User: The target is an antitoxin Xre/MbcA/ParS-like toxin-binding domain-containing protein from Andreprevotia, possibly just one domain of it.

Target sequence: MAHHLKILRIAQELDEQLADQPELRAELMMLAENAPHELLPWLNVVEHAESVLGDLHSAVAWFRNPESTLNGATPASLLYQPDGVELAQTILTKMQQKKRF

Starting nanobody, numbered sequentially like the target: QVQLVESGGGLVQAGGSLRLSCAASGFTVSSARMWWYRQAPGKEREWVAAISYDRGSTWYADSVKGRFTISRDNAKNTVYLQMNSLKPEDTAVYYCNVRLLEGGQGVQNYWGQGTQVTVSA

A model of the two together, with the target as the first chain:
């Protein structure tokens, strides 16, 4: 039940923030519809980003905008890499450590 | 100069088998999600099968599950679609597809030219 509501909220935010990135949006939609298991670790990444950044809007903004530790690439680009989930979680963990400690 | 070239299509009787190949160049198939789609005359293109990078998790549309198998040969940089128990409704042009991050920031969508599969009753 919690995953359904979170998925709907995430989908709404992605629709708002990814209108200018149709291929990324299409990739996420195809995975959600046809291979949702590929997205389960990314739901954990979104939850972690919400915790670090304060809300879902900020988490999706982080996901789609340039990230300094990636030399200007976006965290979304990690969707296309085999180790992308692990790297995304590492970035968020380091951000969390800097902010509150 | 990413290219995808499908082959292996043809005419086959219902109940028969075909193996389609998607030869890729300009990228490494084991590092990308690879997709098969098909399009029958007068219908929208529909997803058929996919294989994930690395360990090769696979997914199938319900209409082909149990009959089709996607696989990969990394040494040949080629993805396959083994089609068994073919039915007339499998008649379509079959396309290989990949979306790749290029130039650092842009996702590019690549399609092959397609290969015709015709299944006669």
């Amino acid at each position: 039940m919690a995953h359904h509501l979170k998925i709907l909220r995430i989908a709404q935010e992605l629709d708002e923030q990814l209108a200018d990135q149709p291929e990324l949006r299409a990739e996420l939609m195809m995975l959600a519809e046809n291979a949702p298991h590929e997205l389960l670790p990314w739901l954990n990444v979104v939850e972690h980003a919400e915790s670090v950044l304060g809300d879902l809007h900020s988490a999706v903004a982080w996901f789609r905008n340039p990230e300094s530790t990636l030399n200007g690439a976006t965290p979304a680009s990690l969707l296309y890499q085999p180790d992308g989930v692990e790297l995304a979680q590492t970035i968020l963990t380091k951000m969390q450590q800097k902010k509150r400690f | 100069q990413v290219q995808l070239v499908e082959s292996g299509g043809g005419l086959v009787q219902a109940g028969g088998s075909l193996r389609l190949s998607c030869a890729a160049s300009g990228f490494t198939v084991s590092s990308a999600r690879m997709w098969w789609y098909r399009q029958a005359p007068g219908k929208e293109r529909e997803w058929v099968a996919a294989i994930s990078y690395d360990r090769g998790s696979t997914w199938y549309a319900d209409s082909v599950k149990g009959r089709f198998t996607i696989s990969r040969d990394n040494a040949k940089n080629t993805v396959y679609l083994q089609m068994n128990s073919l039915k007339p409704e499998d008649t379509a042009v079959y396309y290989c597809n990949v979306r790749l991050l290029e130039g650092g920031q842009g996702v590019q969508n690549y399609w092959g030219q397609g290969t015709q599969v015709t299944v006669s009753a």

Advisor: All structures and outcomes discussed here are computed predictions, and none is a laboratory measurement.

User: What does S57I do to the nanobody?

Advisor: It is predicted to weaken binding. Ser57, in CDR2, only grazes the target's Glu38, and with isoleucine there the complex has no reliable model. A branched, oily side chain may suit this polar spot poorly, though so faint a contact explains little. Ser57 stays.

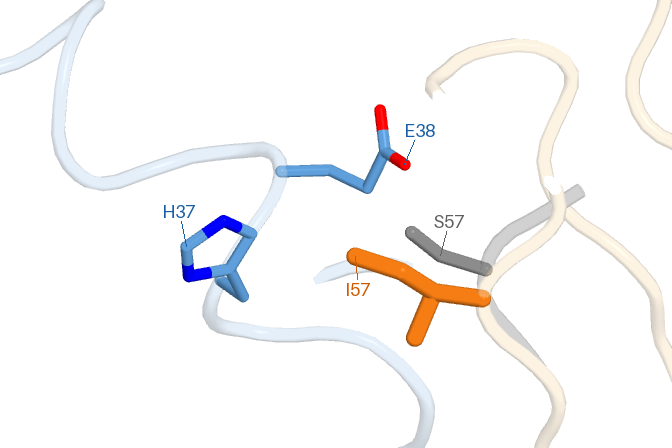
S57I beside the target's His37 and Glu38, with the old side chain gray, the new one orange and target residues blue. Throughout, dashed lines are the polar contacts of just the one model drawn; the text counts only contacts that most of the models share.

User: And R33W, in CDR1?

Advisor: This mutation is predicted to impair binding severely. Arg33 forms salt bridges with the target's Glu27 and Glu38, rests against Leu31 and hydrogen-bonds to the backbone of Leu79. Tryptophan has no positive charge to offer the glutamates, which may be why the mutant finds no convincing placement. The parent sequence is unchanged.

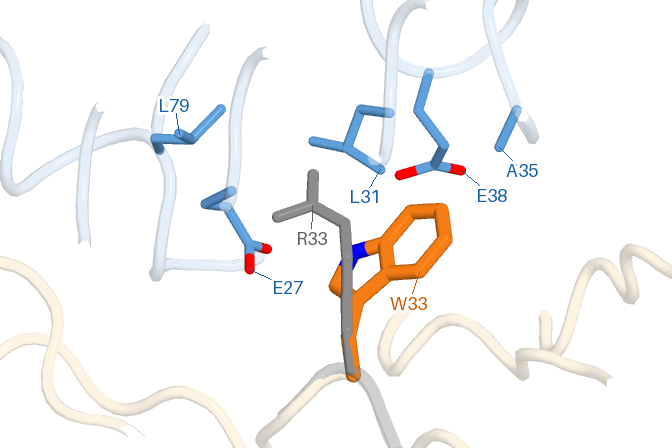
R33W laid onto the earlier design's pose, with the target's Glu27, Leu31, Ala35, Glu38 and Leu79.

User: What about Y53F, in CDR2?

Advisor: Y53F is predicted to improve binding. Tyr53 lies against the target's Gln81 and Pro82 and hydrogen-bonds to the Gln81 backbone. Phenylalanine gives up that bond, keeps both neighbors and adds contact with Tyr80, suggesting that the fit of the ring matters more than the hydroxyl. This mutant becomes the parent sequence.

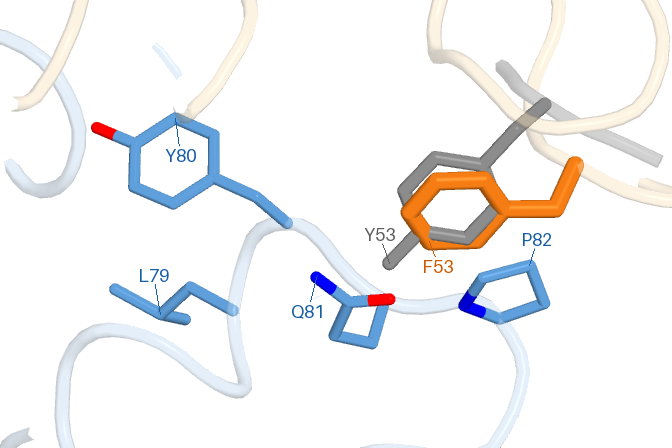
Y53F with the target's Leu79, Tyr80, Gln81 and Pro82.

User: How does R99Y fare, in CDR3?

Advisor: Predicted binding is about the same. Arg99 makes a salt bridge with the target's Glu27 and touches Met30, whereas tyrosine lies along Glu23 and Glu27. Meanwhile, the nanobody's Trp35 gains packing and a hydrogen bond with Glu27, and its framework residue Trp47 meets Met30. These gains may offset the lost charge pair, but the mutation is not kept.

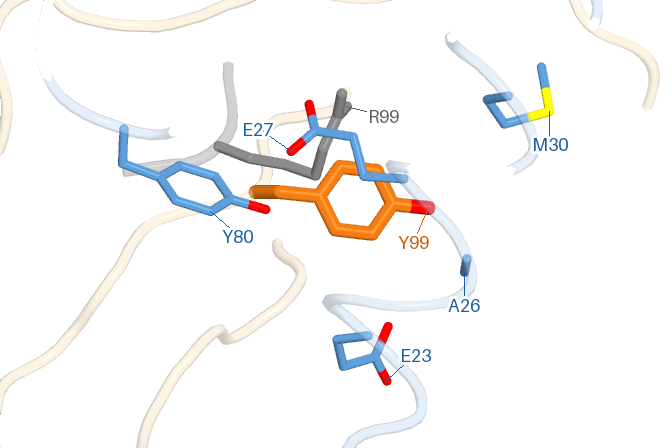
R99Y with the target's Glu23, Ala26, Glu27, Met30 and Tyr80.

User: What happens with R33Y and F53S together?

Advisor: The pair is predicted to weaken binding sharply, and no dependable pose emerges. It removes both the arginine that pairs with the target's Glu27 and Glu38 and the ring that covers Tyr80, Gln81 and Pro82. Either loss could matter, and their effects cannot be separated. Neither mutation is carried forward.

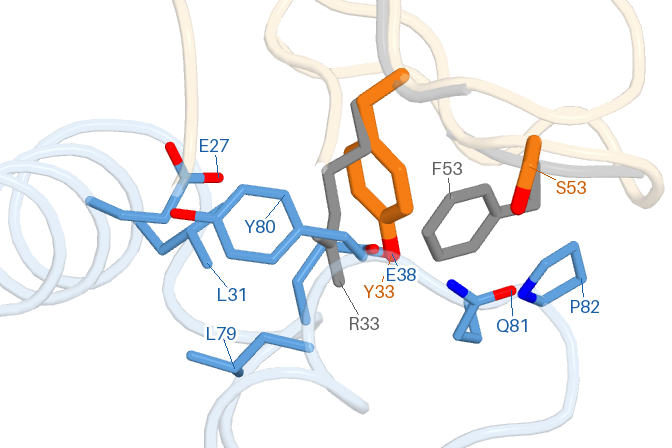
R33Y and F53S laid onto the earlier design's pose, with target residues including Glu27, Glu38, Tyr80 and Pro82.

User: And R33F with S52Q?

Advisor: This mutant is predicted to impair binding greatly. In the parent sequence, Arg33 and CDR2's Ser52 both engage the target's Glu38, through a salt bridge and a hydrogen bond respectively. Phenylalanine can make neither, and glutamine may be too long to stand in for serine. With no trustworthy model and no way to divide the blame, these remain inferences. Both mutations are dropped.

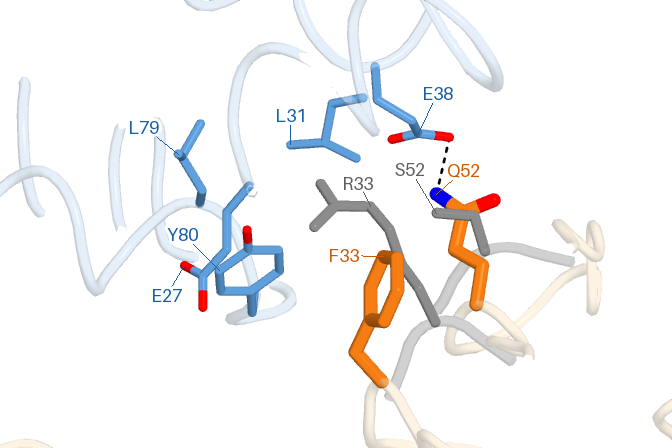
R33F and S52Q with the target's Glu27, Leu31, Glu38, Leu79 and Tyr80.

User: What do R99K and L101W do in CDR3?

Advisor: Together they are predicted to strengthen binding. Lysine keeps the salt bridge to the target's Glu27, though it loses arginine's contact with Met30. Leu101 sits against the target's Ser77 and Tyr80, and tryptophan extends that coverage to Ala76. The nanobody's Ser31 also comes up against Pro82. The broad indole plausibly buries more surface, but neither mutation is tested alone, so the credit belongs to the pair. Both enter the parent sequence.

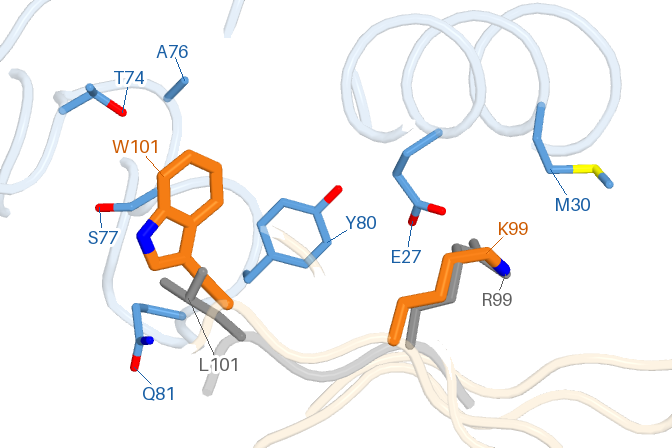
R99K and L101W with target residues including Glu27, Met30, Ala76, Ser77 and Tyr80.

User: What is the effect of W35Y, in CDR1?

Advisor: The change is predicted to improve binding. Trp35 leans on the target's Met30 and Leu31. Tyrosine lets go of Leu31 but holds Met30 and hydrogen-bonds to Glu27. A ring tipped with a hydroxyl seems well suited to this boundary between nonpolar and acidic residues. Tyr35 joins the parent sequence.

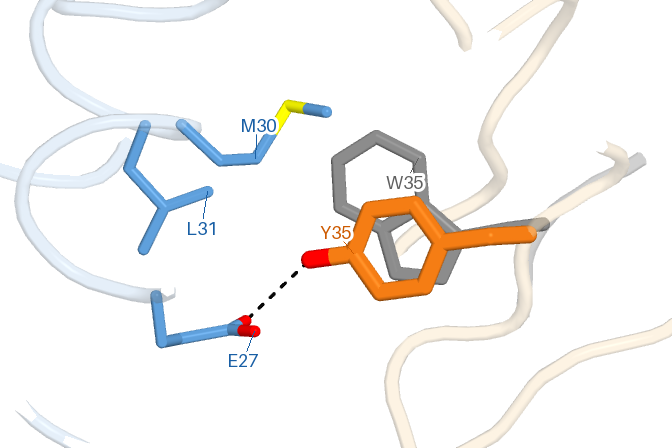
W35Y with the target's Glu27, Met30 and Leu31.

User: And S31T, in the same loop?

Advisor: It leaves predicted binding essentially unchanged. Ser31 now only brushes the target's Tyr80 and Pro82. Threonine, with its extra methyl group, settles against Pro82, but that small contact apparently adds little. The parent sequence retains serine.

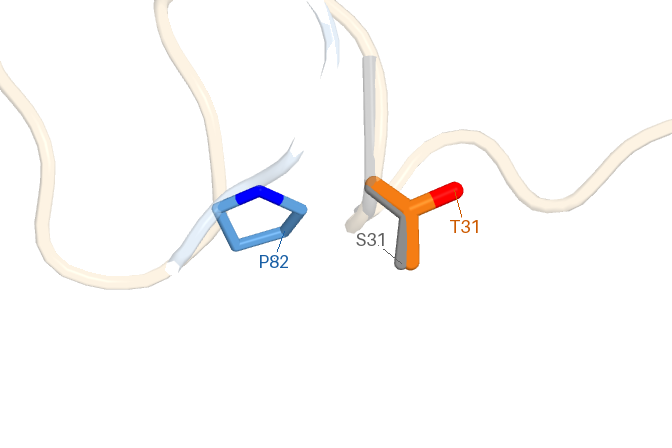
S31T beside the target's Pro82.

User: What about R33F combined with F53Y?

Advisor: The combination is predicted to weaken binding drastically, leaving no credible docked structure. Arg33 ordinarily contacts the target's Leu31, Glu38 and Leu79 backbone, while Phe53 covers Tyr80 through Pro82. The starting nanobody tolerates Tyr53, so losing the arginine is the likelier cause, although this mutant does not isolate it. Neither change is retained.

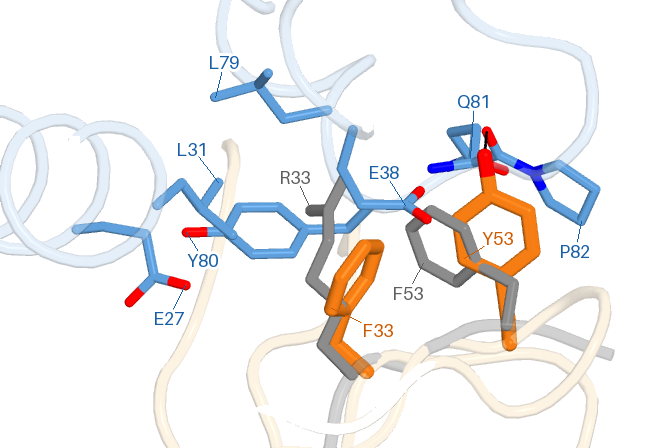
R33F and F53Y with target residues including Glu27, Leu31, Glu38, Tyr80 and Pro82.

User: How does K99Y compare with the parent sequence?

Advisor: Binding is predicted to hold steady. Lysine's salt bridge to the target's Glu27 gives way to tyrosine packing against Glu23 and Glu27. The nanobody's Arg33 takes up a salt bridge with Glu27 and fits closer to Glu38, and Tyr35 presses against Glu27. In CDR2, however, Ser57 loses a hydrogen bond to the target's His37, and Trp59 loses touch with Asn34. The exchanges seem to cancel, and Lys99 stays.

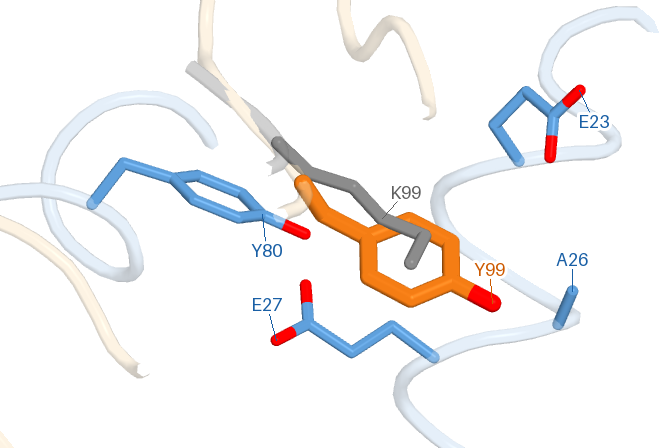
K99Y with the target's Glu23, Ala26, Glu27 and Tyr80.

User: What does F53N do?

Advisor: Asparagine here is predicted to impair binding. Phe53 sits firmly on the target's Tyr80, Gln81 and Pro82, while the smaller, polar side chain only skims the stretch from Leu79 to Pro82. The nanobody's Ser57 also loses its bond to His37. This patch appears to reward a broad ring, and Phe53 remains.

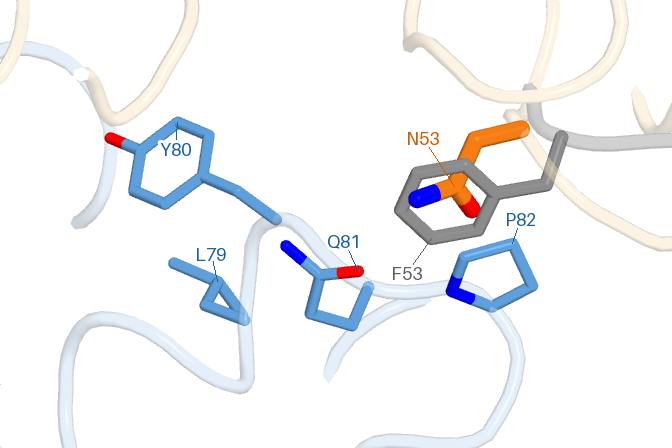
F53N with the target's Leu79, Tyr80, Gln81 and Pro82.

User: And S31T together with K99Y?

Advisor: There is no appreciable change in predicted binding, as with each alone. Thr31 firms up serine's glancing contact with the target's Pro82, and Tyr99 trades the Glu27 salt bridge for packing on Glu23 and Glu27. The nanobody's Arg33 gains packing with Glu38, and Tyr35 with Glu27 and Leu31. Against that, its Trp47, Ser57 and Trp59 lose contact with Met30, His37 and Asn34, respectively. The interface seems merely rearranged, and the parent sequence stands.

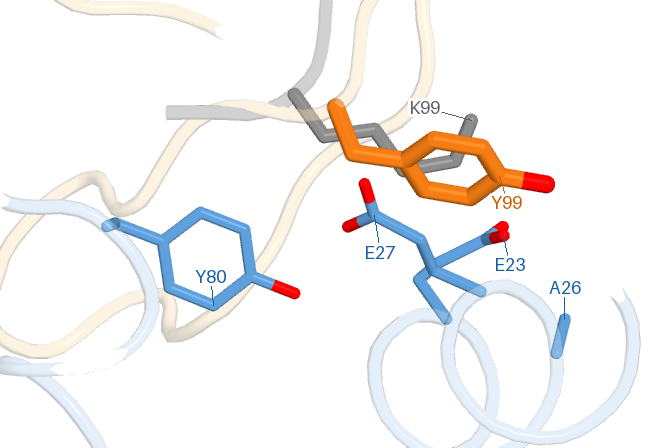
K99Y in the double mutant, with the target's Glu23, Ala26, Glu27 and Tyr80.

User: What about L100W and N109R, both in CDR3?

Advisor: They are predicted neither to strengthen nor to weaken binding noticeably. Position 100 has no lasting contact with the target as leucine or as tryptophan. Asn109 touches and hydrogen-bonds to the target's Glu23, and arginine turns that bond into a salt bridge. The nanobody's Trp101 also reaches Leu24. These additions bring no net gain, perhaps because water competes for the charge pair. Neither mutation is adopted.

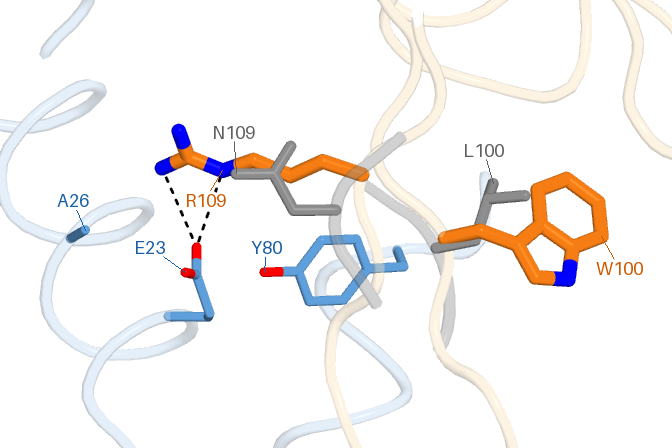
L100W and N109R with the target's Glu23, Ala26 and Tyr80.

User: How does S52K turn out?

Advisor: It is predicted to weaken binding markedly. Serine's hydrogen bond to the target's Glu38 becomes a salt bridge with added packing, and the nanobody's Lys99 and Trp101 pick up Tyr80 and Ala73, respectively. Yet its Arg33 comes away from Leu31, Ser57 from His37 and Trp59 from Asn34. A long, positive side chain near Arg33 may disturb its neighbors more than the new charge pair repays. Ser52 is kept.

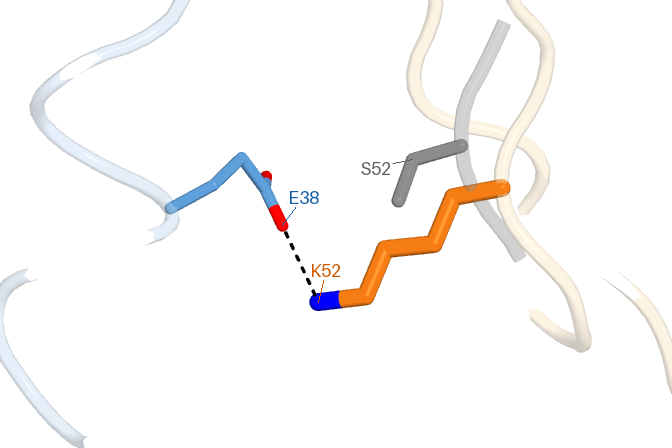
S52K beside the target's Glu38.

User: And K99I?

Advisor: K99I is predicted to impair binding. Isoleucine gives up lysine's salt bridge to the target's Glu27 and rests on Tyr80 instead. In CDR3, Trp101 also loses the target's Ala76, and Val107 loses Leu24. Arginine, lysine and tyrosine all reach Glu27, so losing that contact may matter more than losing the charge. The parent sequence keeps Lys99.

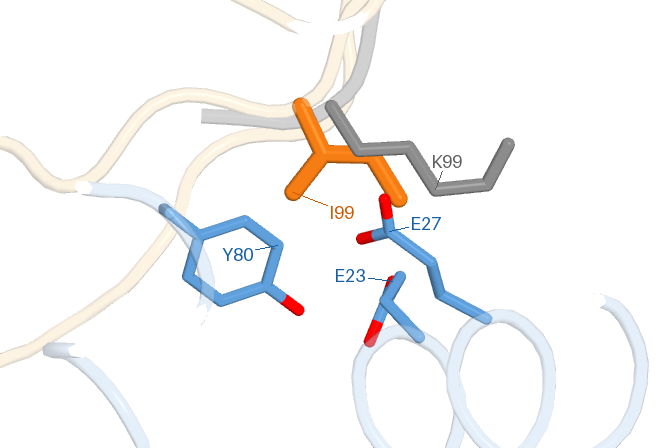
K99I with the target's Glu23, Glu27 and Tyr80.

User: Which design is best overall, and what does this target want from a binder?

Advisor: The best carries W35Y, Y53F, R99K and L101W. It is predicted to bind far more strongly than the starting nanobody, with moderate confidence in the modelled interface.

Final sequence: QVQLVESGGGLVQAGGSLRLSCAASGFTVSSARMYWYRQAPGKEREWVAAISFDRGSTWYADSVKGRFTISRDNAKNTVYLQMNSLKPEDTAVYYCNVKLWEGGQGVQNYWGQGTQVTVSA

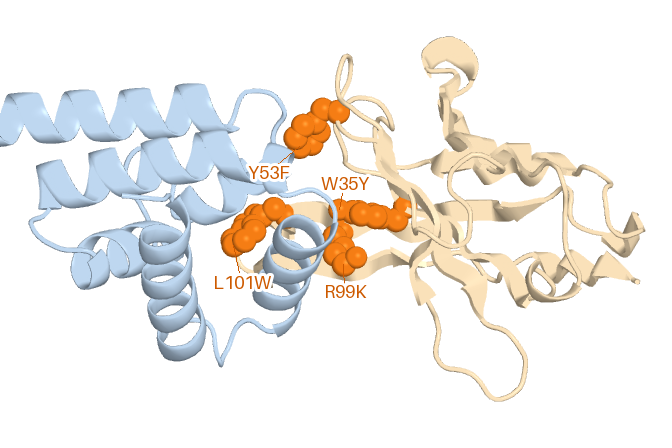
The whole final complex, with the target pale blue, the nanobody pale orange and side chains that differ from the start as orange spheres.

The predictions favor polar partners of the right size for the target's glutamates. On the nanobody, Arg33 pairs with Glu38 while touching Leu31 and bonding to the Leu79 backbone, and the small Ser52 also bonds to Glu38. Tyr35 links Glu27 with Met30. Position 99 does best with a side chain that reaches Glu27, whether by charge or by packing.

They also favor aromatic rings on the target's surface around Tyr80: Phe53 against Tyr80, Gln81 and Pro82, and Trp101, gained alongside Lys99, against Thr74, Ala76, Ser77 and Tyr80. The nanobody's Trp47 and Trp59 cover the stretch from Met30 to Glu38 and its Val107 meets Glu23, Leu24 and Tyr80, though these positions are never varied. Ser57 and Asn109 supply hydrogen bonds to the target's His37 and Glu23.

Above all, the predictions argue against an aromatic residue in place of the nanobody's Arg33 or a lysine at 52. They also disfavor asparagine at 53 and isoleucine at 57 or 99, while the larger side chains tried at 31, 100 and 109 bring no clear benefit.